The target is a DapH/DapD/GlmU-related protein.

Target sequence: MLRKNPTGHMPVVSENAFVDPTAIICGKVVIEDNVFIGFNSVVFDTVIGKGCVIRHNCVIDGLDLPNDFHVPPMTNIGADFDLNSISKVPPKYSAFSESVVSANHTLVQGYRRIANEL

Starting binder sequence: SMERIEHVDGKNFWLDLYRIVEGGEVKYLMILRLKENPEGEPWHKSLIADMSEAEVLKQFEKLANFATSRFN

Structure prediction before any mutation:
């Protein structure tokens, strides 16, 4: 579910990402290509880099995630979270060559904000 | 009642969609299982209410595409 934050910013989600219907995506959020957002997860005011996998029951709030990060189930990430405490997505599950081409497309599409077209 | 309405047999995964009807309410269950861990918990599971079957099928197709790209 996509929601504006109190400042009126609307999330921008790549068409090549999977966001579970139960997930809440709120505020100034960018979801890039090949991202997976799992069951009951919440993403708030954050850029989720290409290829990231957010498992179920996570909260991501105010800390941008680099490409290809894997957030284990039931993980809460706030602005001062240590990203070195979690691992990257294993290479065998990465769409590396597709990712390079898709990243250029996704960056252009990711900045096309639905709310700004009004 | 519970009925499987979609099934995807991928190279390395199974993906199922169930329609659940209870007390006049309709819900949907999507389950993604990896073949490398057949006895384990699903890799992804989602229980969906308040969404039309057409929209659920669109989301199911997106999940199938993700699983094909990521696990095959």
């Amino acid at each position: 579910m996509l929601r504006k934050n109190p400042t009126g910013h609307m999330p921008v989600v790549s068409e090549n990402a999977f966001v579970d219907p139960t997930a809440i995506i709120c505020g100034k959020v960018v979801i890039e290509d090949n991202v997976f957002i799992g069951f009951n997860s919440v993403v708030f005011d954050t850029v989720i880099g290409k290829g990231c996998v957010i498992r179920h029951n996570c909260v991501i709030d105010g800390l941008d995630l680099p490409n290809d990060f894997h957030v284990p189930p039931m993980t809460n990430i706030g602005a001062d979270f240590d990203l070195n405490s979690i691992s990257k997505v294993p290479p065998k599950y990465s769409a590396f060559s597709e990712s390079v081409v898709s990243a250029n497309h996704t960056l252009v599409q990711g900045y096309r904000r639905i709310a700004n077209e009004l | 009642s519970m009925e499987r309405i979609e099934h995807v047999d991928g190279k390395n995964f199974w993906l199922d969609l169930y329609r659940i009807v209870e007390g006049g309410e309709v819900k949907y269950l999507m389950i993604l299982r990896l073949k490398e861990n057949p006895e384990g918990e699903p890799w992804h599971k989602s229980l969906i209410a308040d969404m039309s079957e057409a929209e659920v099928l669109k989301q199911f197709e997106k999940l199938a595409n993700f699983a094909t790209s990521r696990f095959n």

All structures and effects described here come from computational prediction rather than measurement.

Problem: With the starting binder as the parent sequence, what does the swap S46H in strand 4 do?

Solution: S46H is predicted to diminish binding. Serine hydrogen-bonds to target D20, whereas histidine rests against target F39. The binder shifts, gaining contacts with target F18 and N34, but its H44 also loses a hydrogen bond to D20. The small hydroxyl probably fits beside this carboxylate better than a ring does.

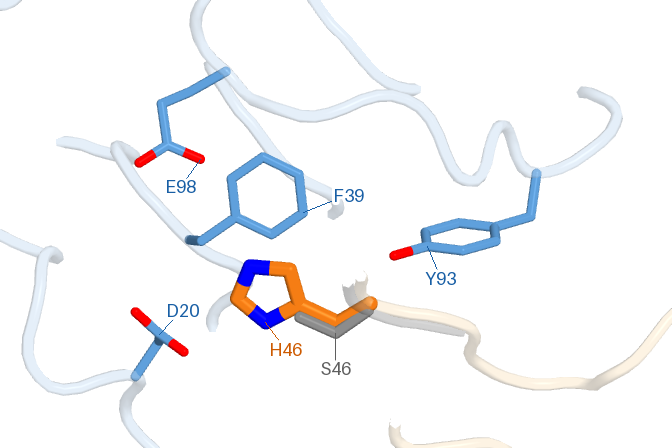
S46H near target D20 and F39, with the old side chain gray, the new one orange and target residues blue. Each close-up shows one of several predicted models, with close polar atoms joined by dashes; the text counts only contacts that most of the models share.

Problem: How does K62D, in the binder's helix 1, affect the complex?

Solution: Predicted binding is much weaker, and the mutant cannot be placed reliably on the target. The lysine only grazes target E15, A17 and F18. Putting a negative charge near E15 may be costly, though such light contacts hardly explain the size of the loss.

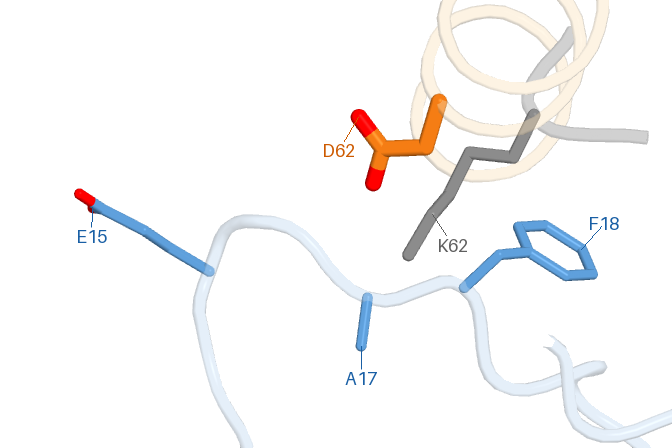
K62D with target E15, A17 and F18.

Problem: What follows from putting an acid in strand 4 with S46D?

Solution: The swap is computed to be unfavorable. A hydrogen bond to target D20 gives way to two negative charges close together, which likely repel. As with S46H, the binder moves and its H44 lets go of D20, suggesting that serine helps hold this arrangement together.

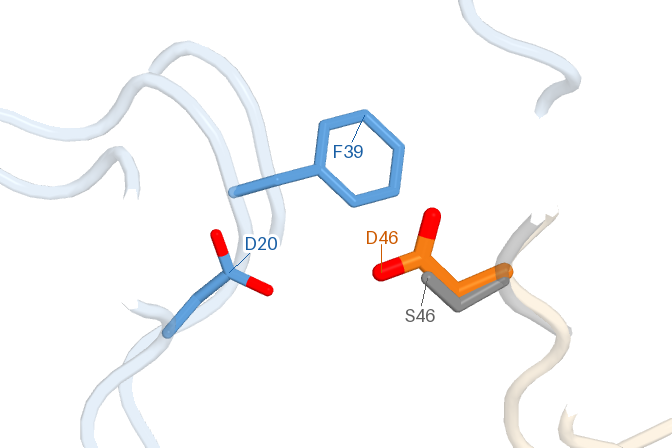
S46D with target D20 and F39.

Problem: What is the effect of R70K in helix 1?

Solution: Predicted binding is weaker. Arginine hydrogen-bonds to the target backbone at N34 and G51, while lysine merely brushes target V53. Since both are positive, arginine's reach and its several hydrogen-bond donors seem to matter beyond charge alone.

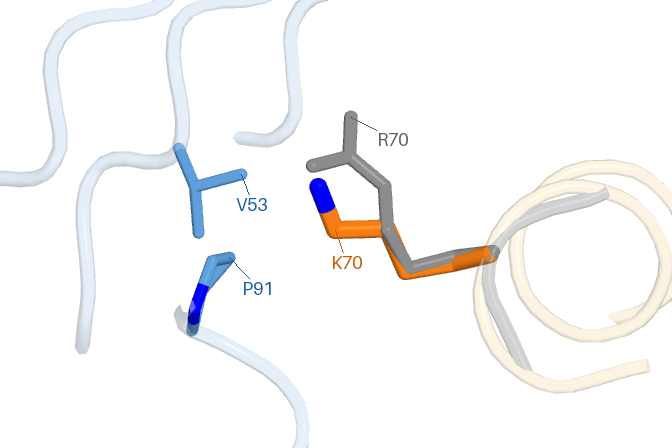
R70K with target V53 and P91.

Problem: How does the helix 1 mutant Q59L fare?

Solution: Q59L is predicted to diminish binding sharply. Glutamine lies against target P21, but leucine yields no dependable model of the complex. Leucine could in principle pack against proline too, so that contact does not explain the result.

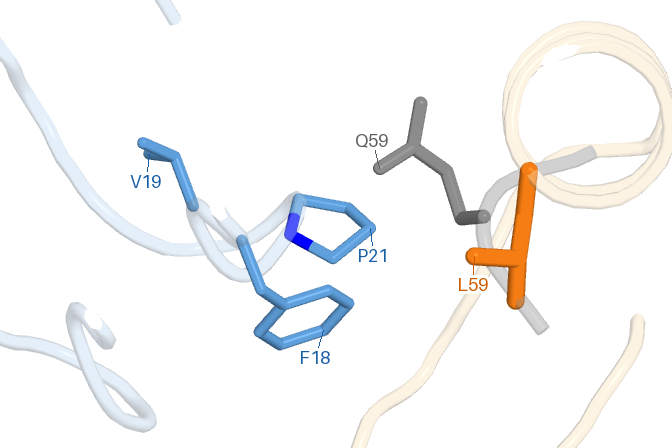
Q59L overlaid on the parent pose, with target F18, V19 and P21.

Problem: What happens when strand 4 carries I48N?

Solution: This swap is computed to be highly unfavorable. Isoleucine contacts the ring of target P21, and with asparagine the binder's position becomes uncertain. A polar amide is probably a poor partner for that nonpolar ring.

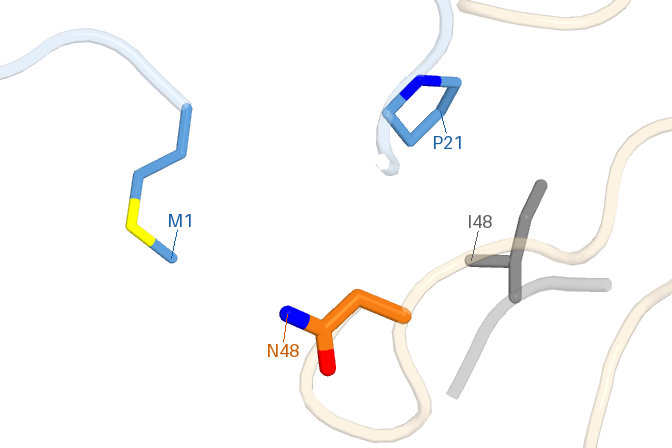
I48N overlaid on the parent pose, with target M1 and P21.

Problem: What does L47N, one position earlier in strand 4, do?

Solution: L47N is predicted to boost binding, and the mutant becomes the parent sequence. Leucine lightly touches target T22 and F39, and asparagine keeps only the touch on T22. The binder shifts, bringing its R4 near the similarly charged target R112. These contacts do not account for the gain.

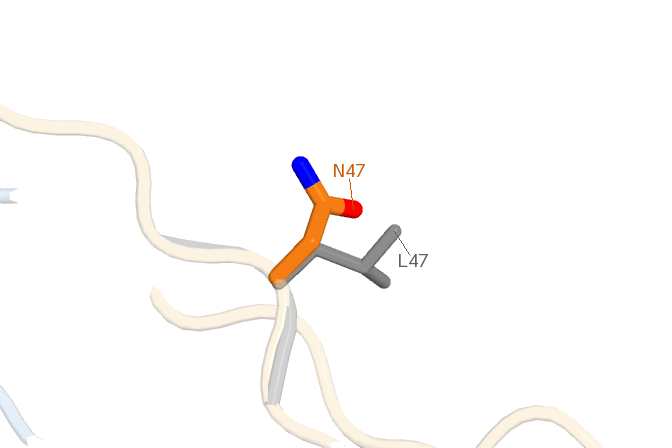
L47N, with no target residue close enough to be drawn.

Problem: With N47 in place, how does L63Y in helix 1 compare?

Solution: Predicted binding is far weaker. Both side chains meet target F18, but with tyrosine the binder shifts. Its K62 loses the hydrogen bond it makes in the parent to the backbone of target A17, while its Q59 gains one to the backbone of target V19. The larger ring may not fit without displacing the helix.

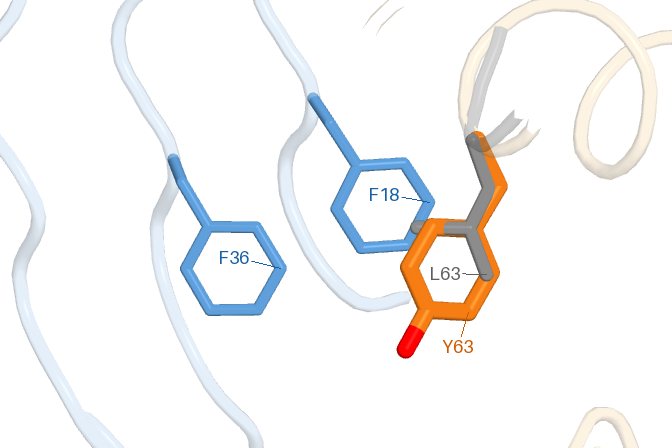
L63Y with target F18 and F36.

Problem: What comes of E36W, in a binder loop?

Solution: Predicted binding is stronger, so E36W joins L47N in the parent sequence. Glutamate scarcely reaches target K92, whereas tryptophan spreads across target Y93, S94, A95 and E98. The pose adjusts, binder R70 gains a backbone-to-backbone hydrogen bond with Y93, and binder R4 moves away from target R112. The broad indole ring probably helps by covering surface that was little used.

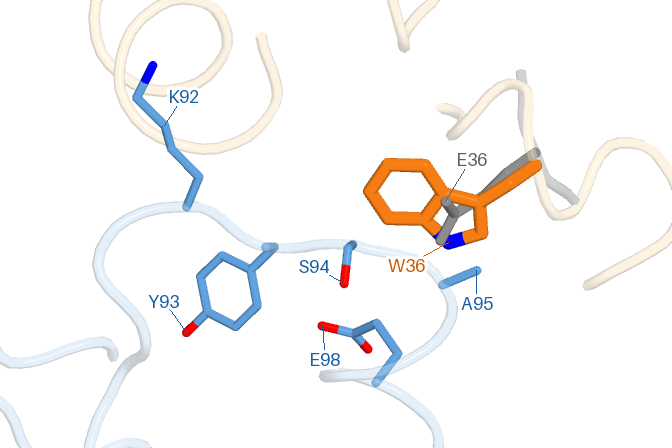
E36W with target K92, Y93, S94, A95 and E98.

Problem: How does this parent sequence respond to H44A in strand 4?

Solution: H44A is computed to be strongly unfavorable. Histidine hydrogen-bonds to target D20 and nestles against D20, F36, G38 and F39. Alanine retains only a faint contact with F36. The imidazole appears to do two jobs, polar bonding and packing, that a methyl group cannot take over.

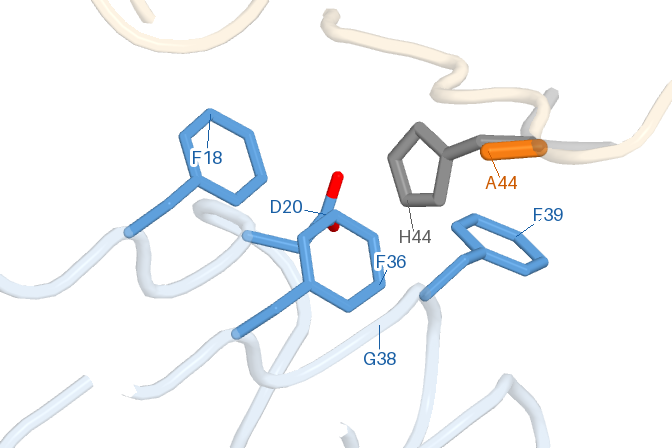
H44A with target D20, F36, G38 and F39.

Problem: What does an aromatic ring do in strand 4, as in I48Y?

Solution: The swap is predicted to diminish binding greatly. Tyrosine keeps the contact with target P21 and adds packing and a hydrogen bond to target D20. However, the binder shifts, separating its H44 from D20 and its W36 from target A95, despite new contacts made by its Q59 and L63. Tyrosine seems to win its bond at the expense of better ones.

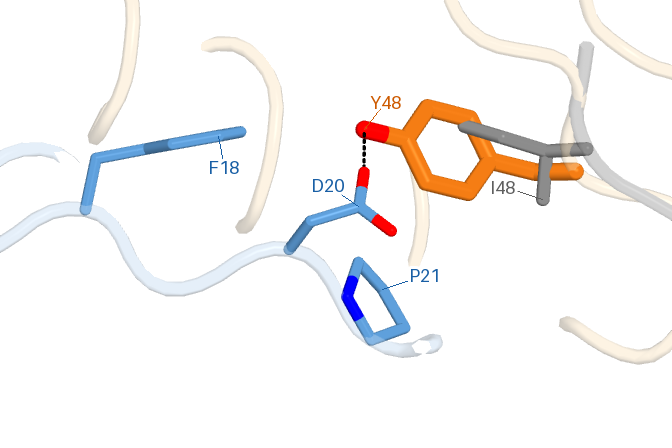
I48Y with target F18, D20 and P21.

Problem: What is the outcome of H44T in strand 4?

Solution: Predicted binding is much weaker, with no trustworthy placement of the binder. Threonine can form hydrogen bonds, but it is probably too short to span target D20, F36, G38 and F39 as histidine does.

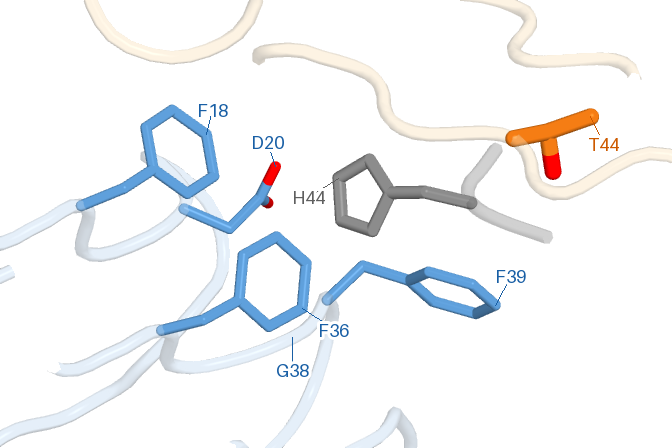
H44T overlaid on the parent pose, with target D20, F36, G38 and F39.

Problem: How does K62M in helix 1 turn out?

Solution: K62M is computed to be very unfavorable and leaves the bound arrangement in doubt. The parent's lysine donates a hydrogen bond to the backbone of target A17. Methionine is also long and flexible but lacks the charged amino group, which suggests that the tip of lysine is what counts.

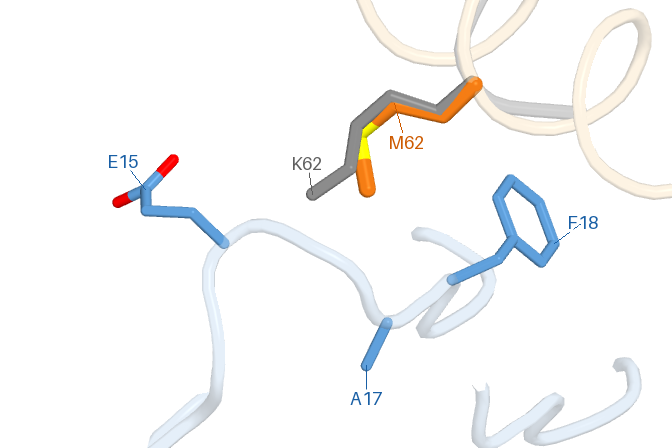
K62M overlaid on the parent pose, with target E15, A17 and F18.

Problem: What does R70F do near the end of helix 1?

Solution: R70F is predicted to diminish binding substantially. Phenylalanine settles against target V53 and P91, giving up arginine's hydrogen bonds to target N34, G51 and Y93. The binder shifts, and its W36, K62 and F71 lose contacts too. Nonpolar packing apparently cannot replace this link to the target backbone.

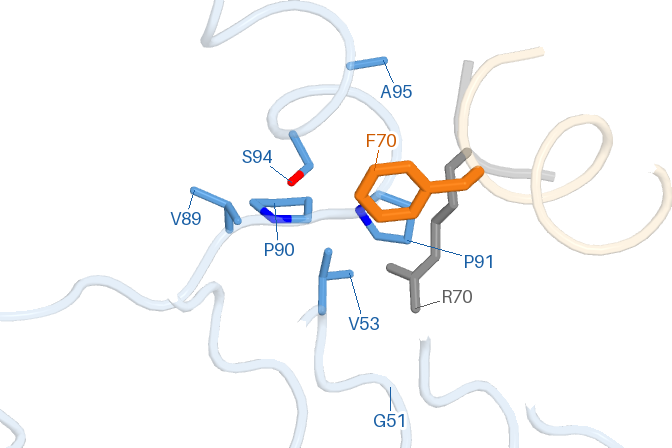
R70F with target G51, V53 and P91.

Problem: How does the strand 4 mutant H44D compare with the parent sequence?

Solution: Its predicted binding is weaker. Aspartate still contacts target F36, but it replaces histidine's hydrogen bond to target D20 with a likely repulsion. Binder N72 gains a backbone hydrogen bond to target K92. The contacts do not clearly explain why the loss is milder than with alanine or threonine.

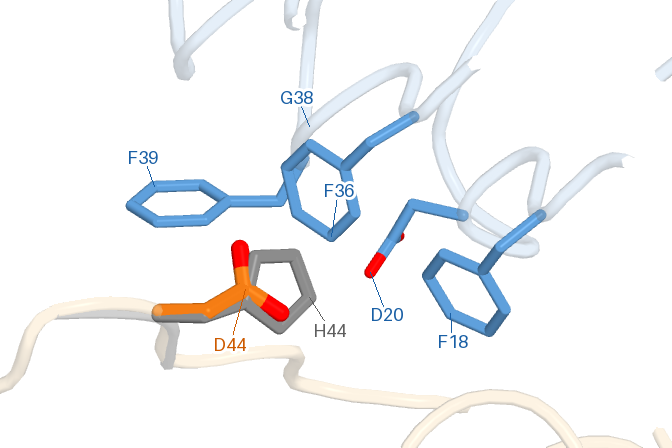
H44D with target D20, F36, G38 and F39.

Problem: What is the effect of M51L, in a binder loop?

Solution: Predicted binding is essentially unchanged, and the parent sequence keeps methionine. Both side chains lie against target P21, so either nonpolar shape seems adequate here.

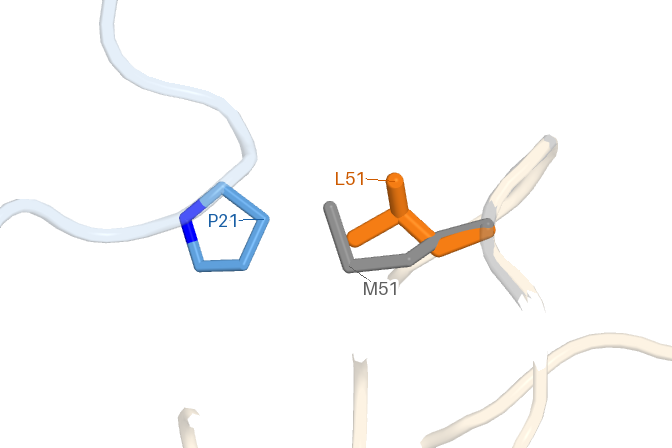
M51L with target P21.

Problem: What does K62D in helix 1 do now that the parent sequence carries L47N/E36W?

Solution: It is again computed to be highly unfavorable, with no reliable bound structure. Aspartate cannot donate lysine's hydrogen bond to the backbone of target A17. Because neutral methionine also fares badly, repulsion from target E15 is unlikely to be the whole reason.

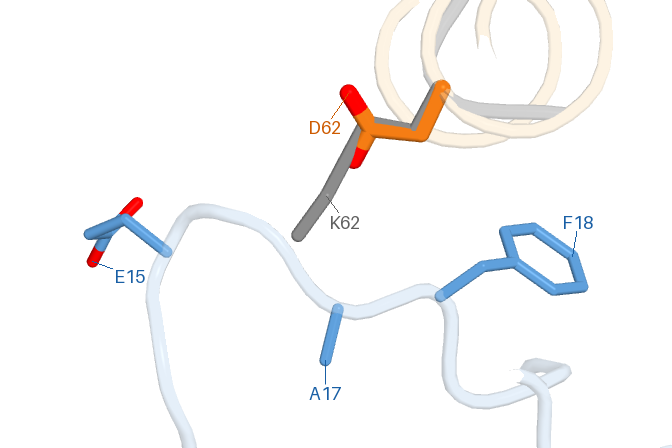
K62D overlaid on the parent pose, with target E15, A17 and F18.

Problem: What results from L63N in helix 1?

Solution: Predicted binding is far weaker. Leucine sits against target F18, while the asparagine mutant finds no convincing position. Together with L63Y, this suggests that the phenyl ring needs a partner that is both nonpolar and moderate in size.

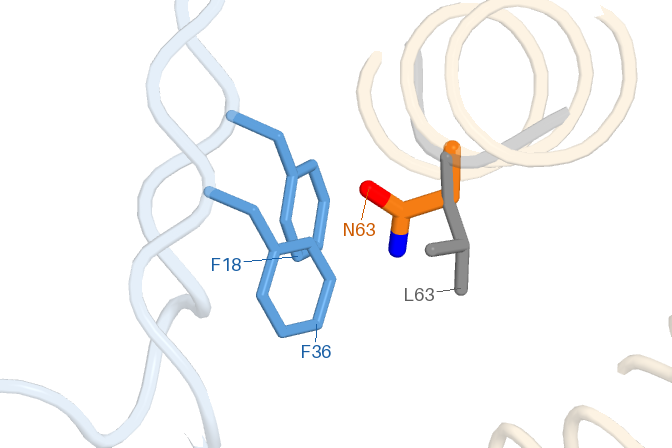
L63N overlaid on the parent pose, with target F18 and F36.

Problem: How does R70W in helix 1 fare?

Solution: R70W is predicted to diminish binding severely. Tryptophan covers target G51, V53 and P91 but does not reproduce arginine's hydrogen bonds. Binder W36 loses contact with target Y93 and S94, and binder F71 also leaves Y93. As with phenylalanine, a ring here seems to sacrifice the backbone bonds and disturb the neighboring packing.

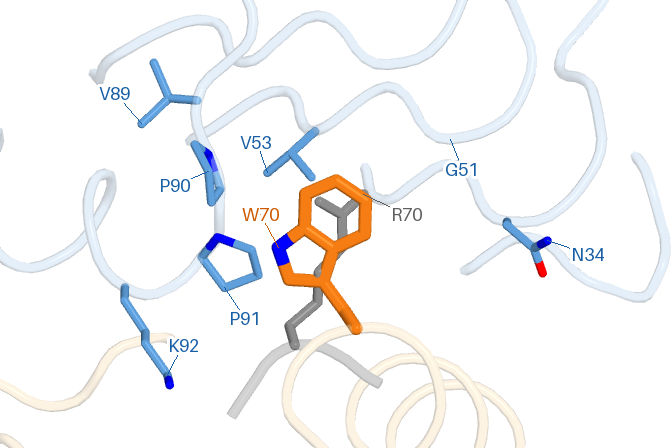
R70W with target N34, G51, V53 and P91.

The best design overall is L47N/E36W, with a confidently modelled interface and much stronger predicted binding than the starting binder.

Final binder sequence: SMERIEHVDGKNFWLDLYRIVEGGEVKYLMILRLKWNPEGEPWHKSNIADMSEAEVLKQFEKLANFATSRFN

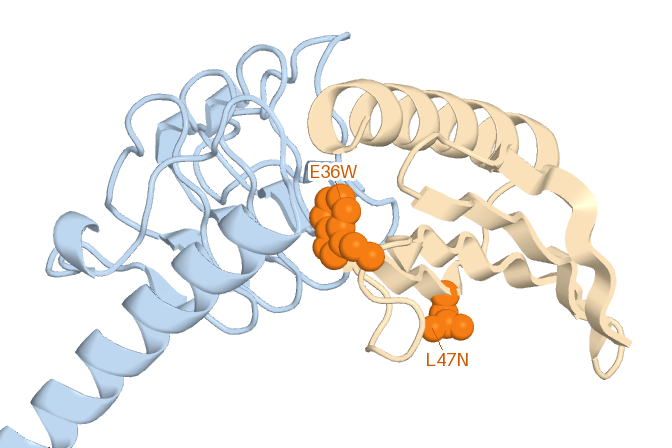
The final complex, with the target pale blue, the binder pale orange and the L47N/E36W side chains as orange spheres.

The predictions favor a binder that meets target D20 with hydrogen bonds from a histidine at 44 and a small serine at 46. They also favor long, positive donors for the target backbone: lysine at binder position 62 for A17, and arginine at 70 for N34 and G51.

For packing, the preferred binder residues are the medium-sized, nonpolar I48 against target P21 and L63 against target F18. Beside P21, binder position 59 does better with glutamine than leucine, while 51 accepts methionine or leucine. A tryptophan at binder position 36 extends the interface over target Y93, S94, A95 and E98, and asparagine is preferred to leucine at 47 for reasons the contacts leave open. Binder W43 and F66 cover target F36 and V53, and binder F71 meets Y93, although no swap tests these three.

The predictions argue against acids next to target D20, short side chains at binder position 44, and either tyrosine or asparagine at 48 or 63. They also discourage trading the hydrogen bonds of binder K62 and R70 for nonpolar bulk.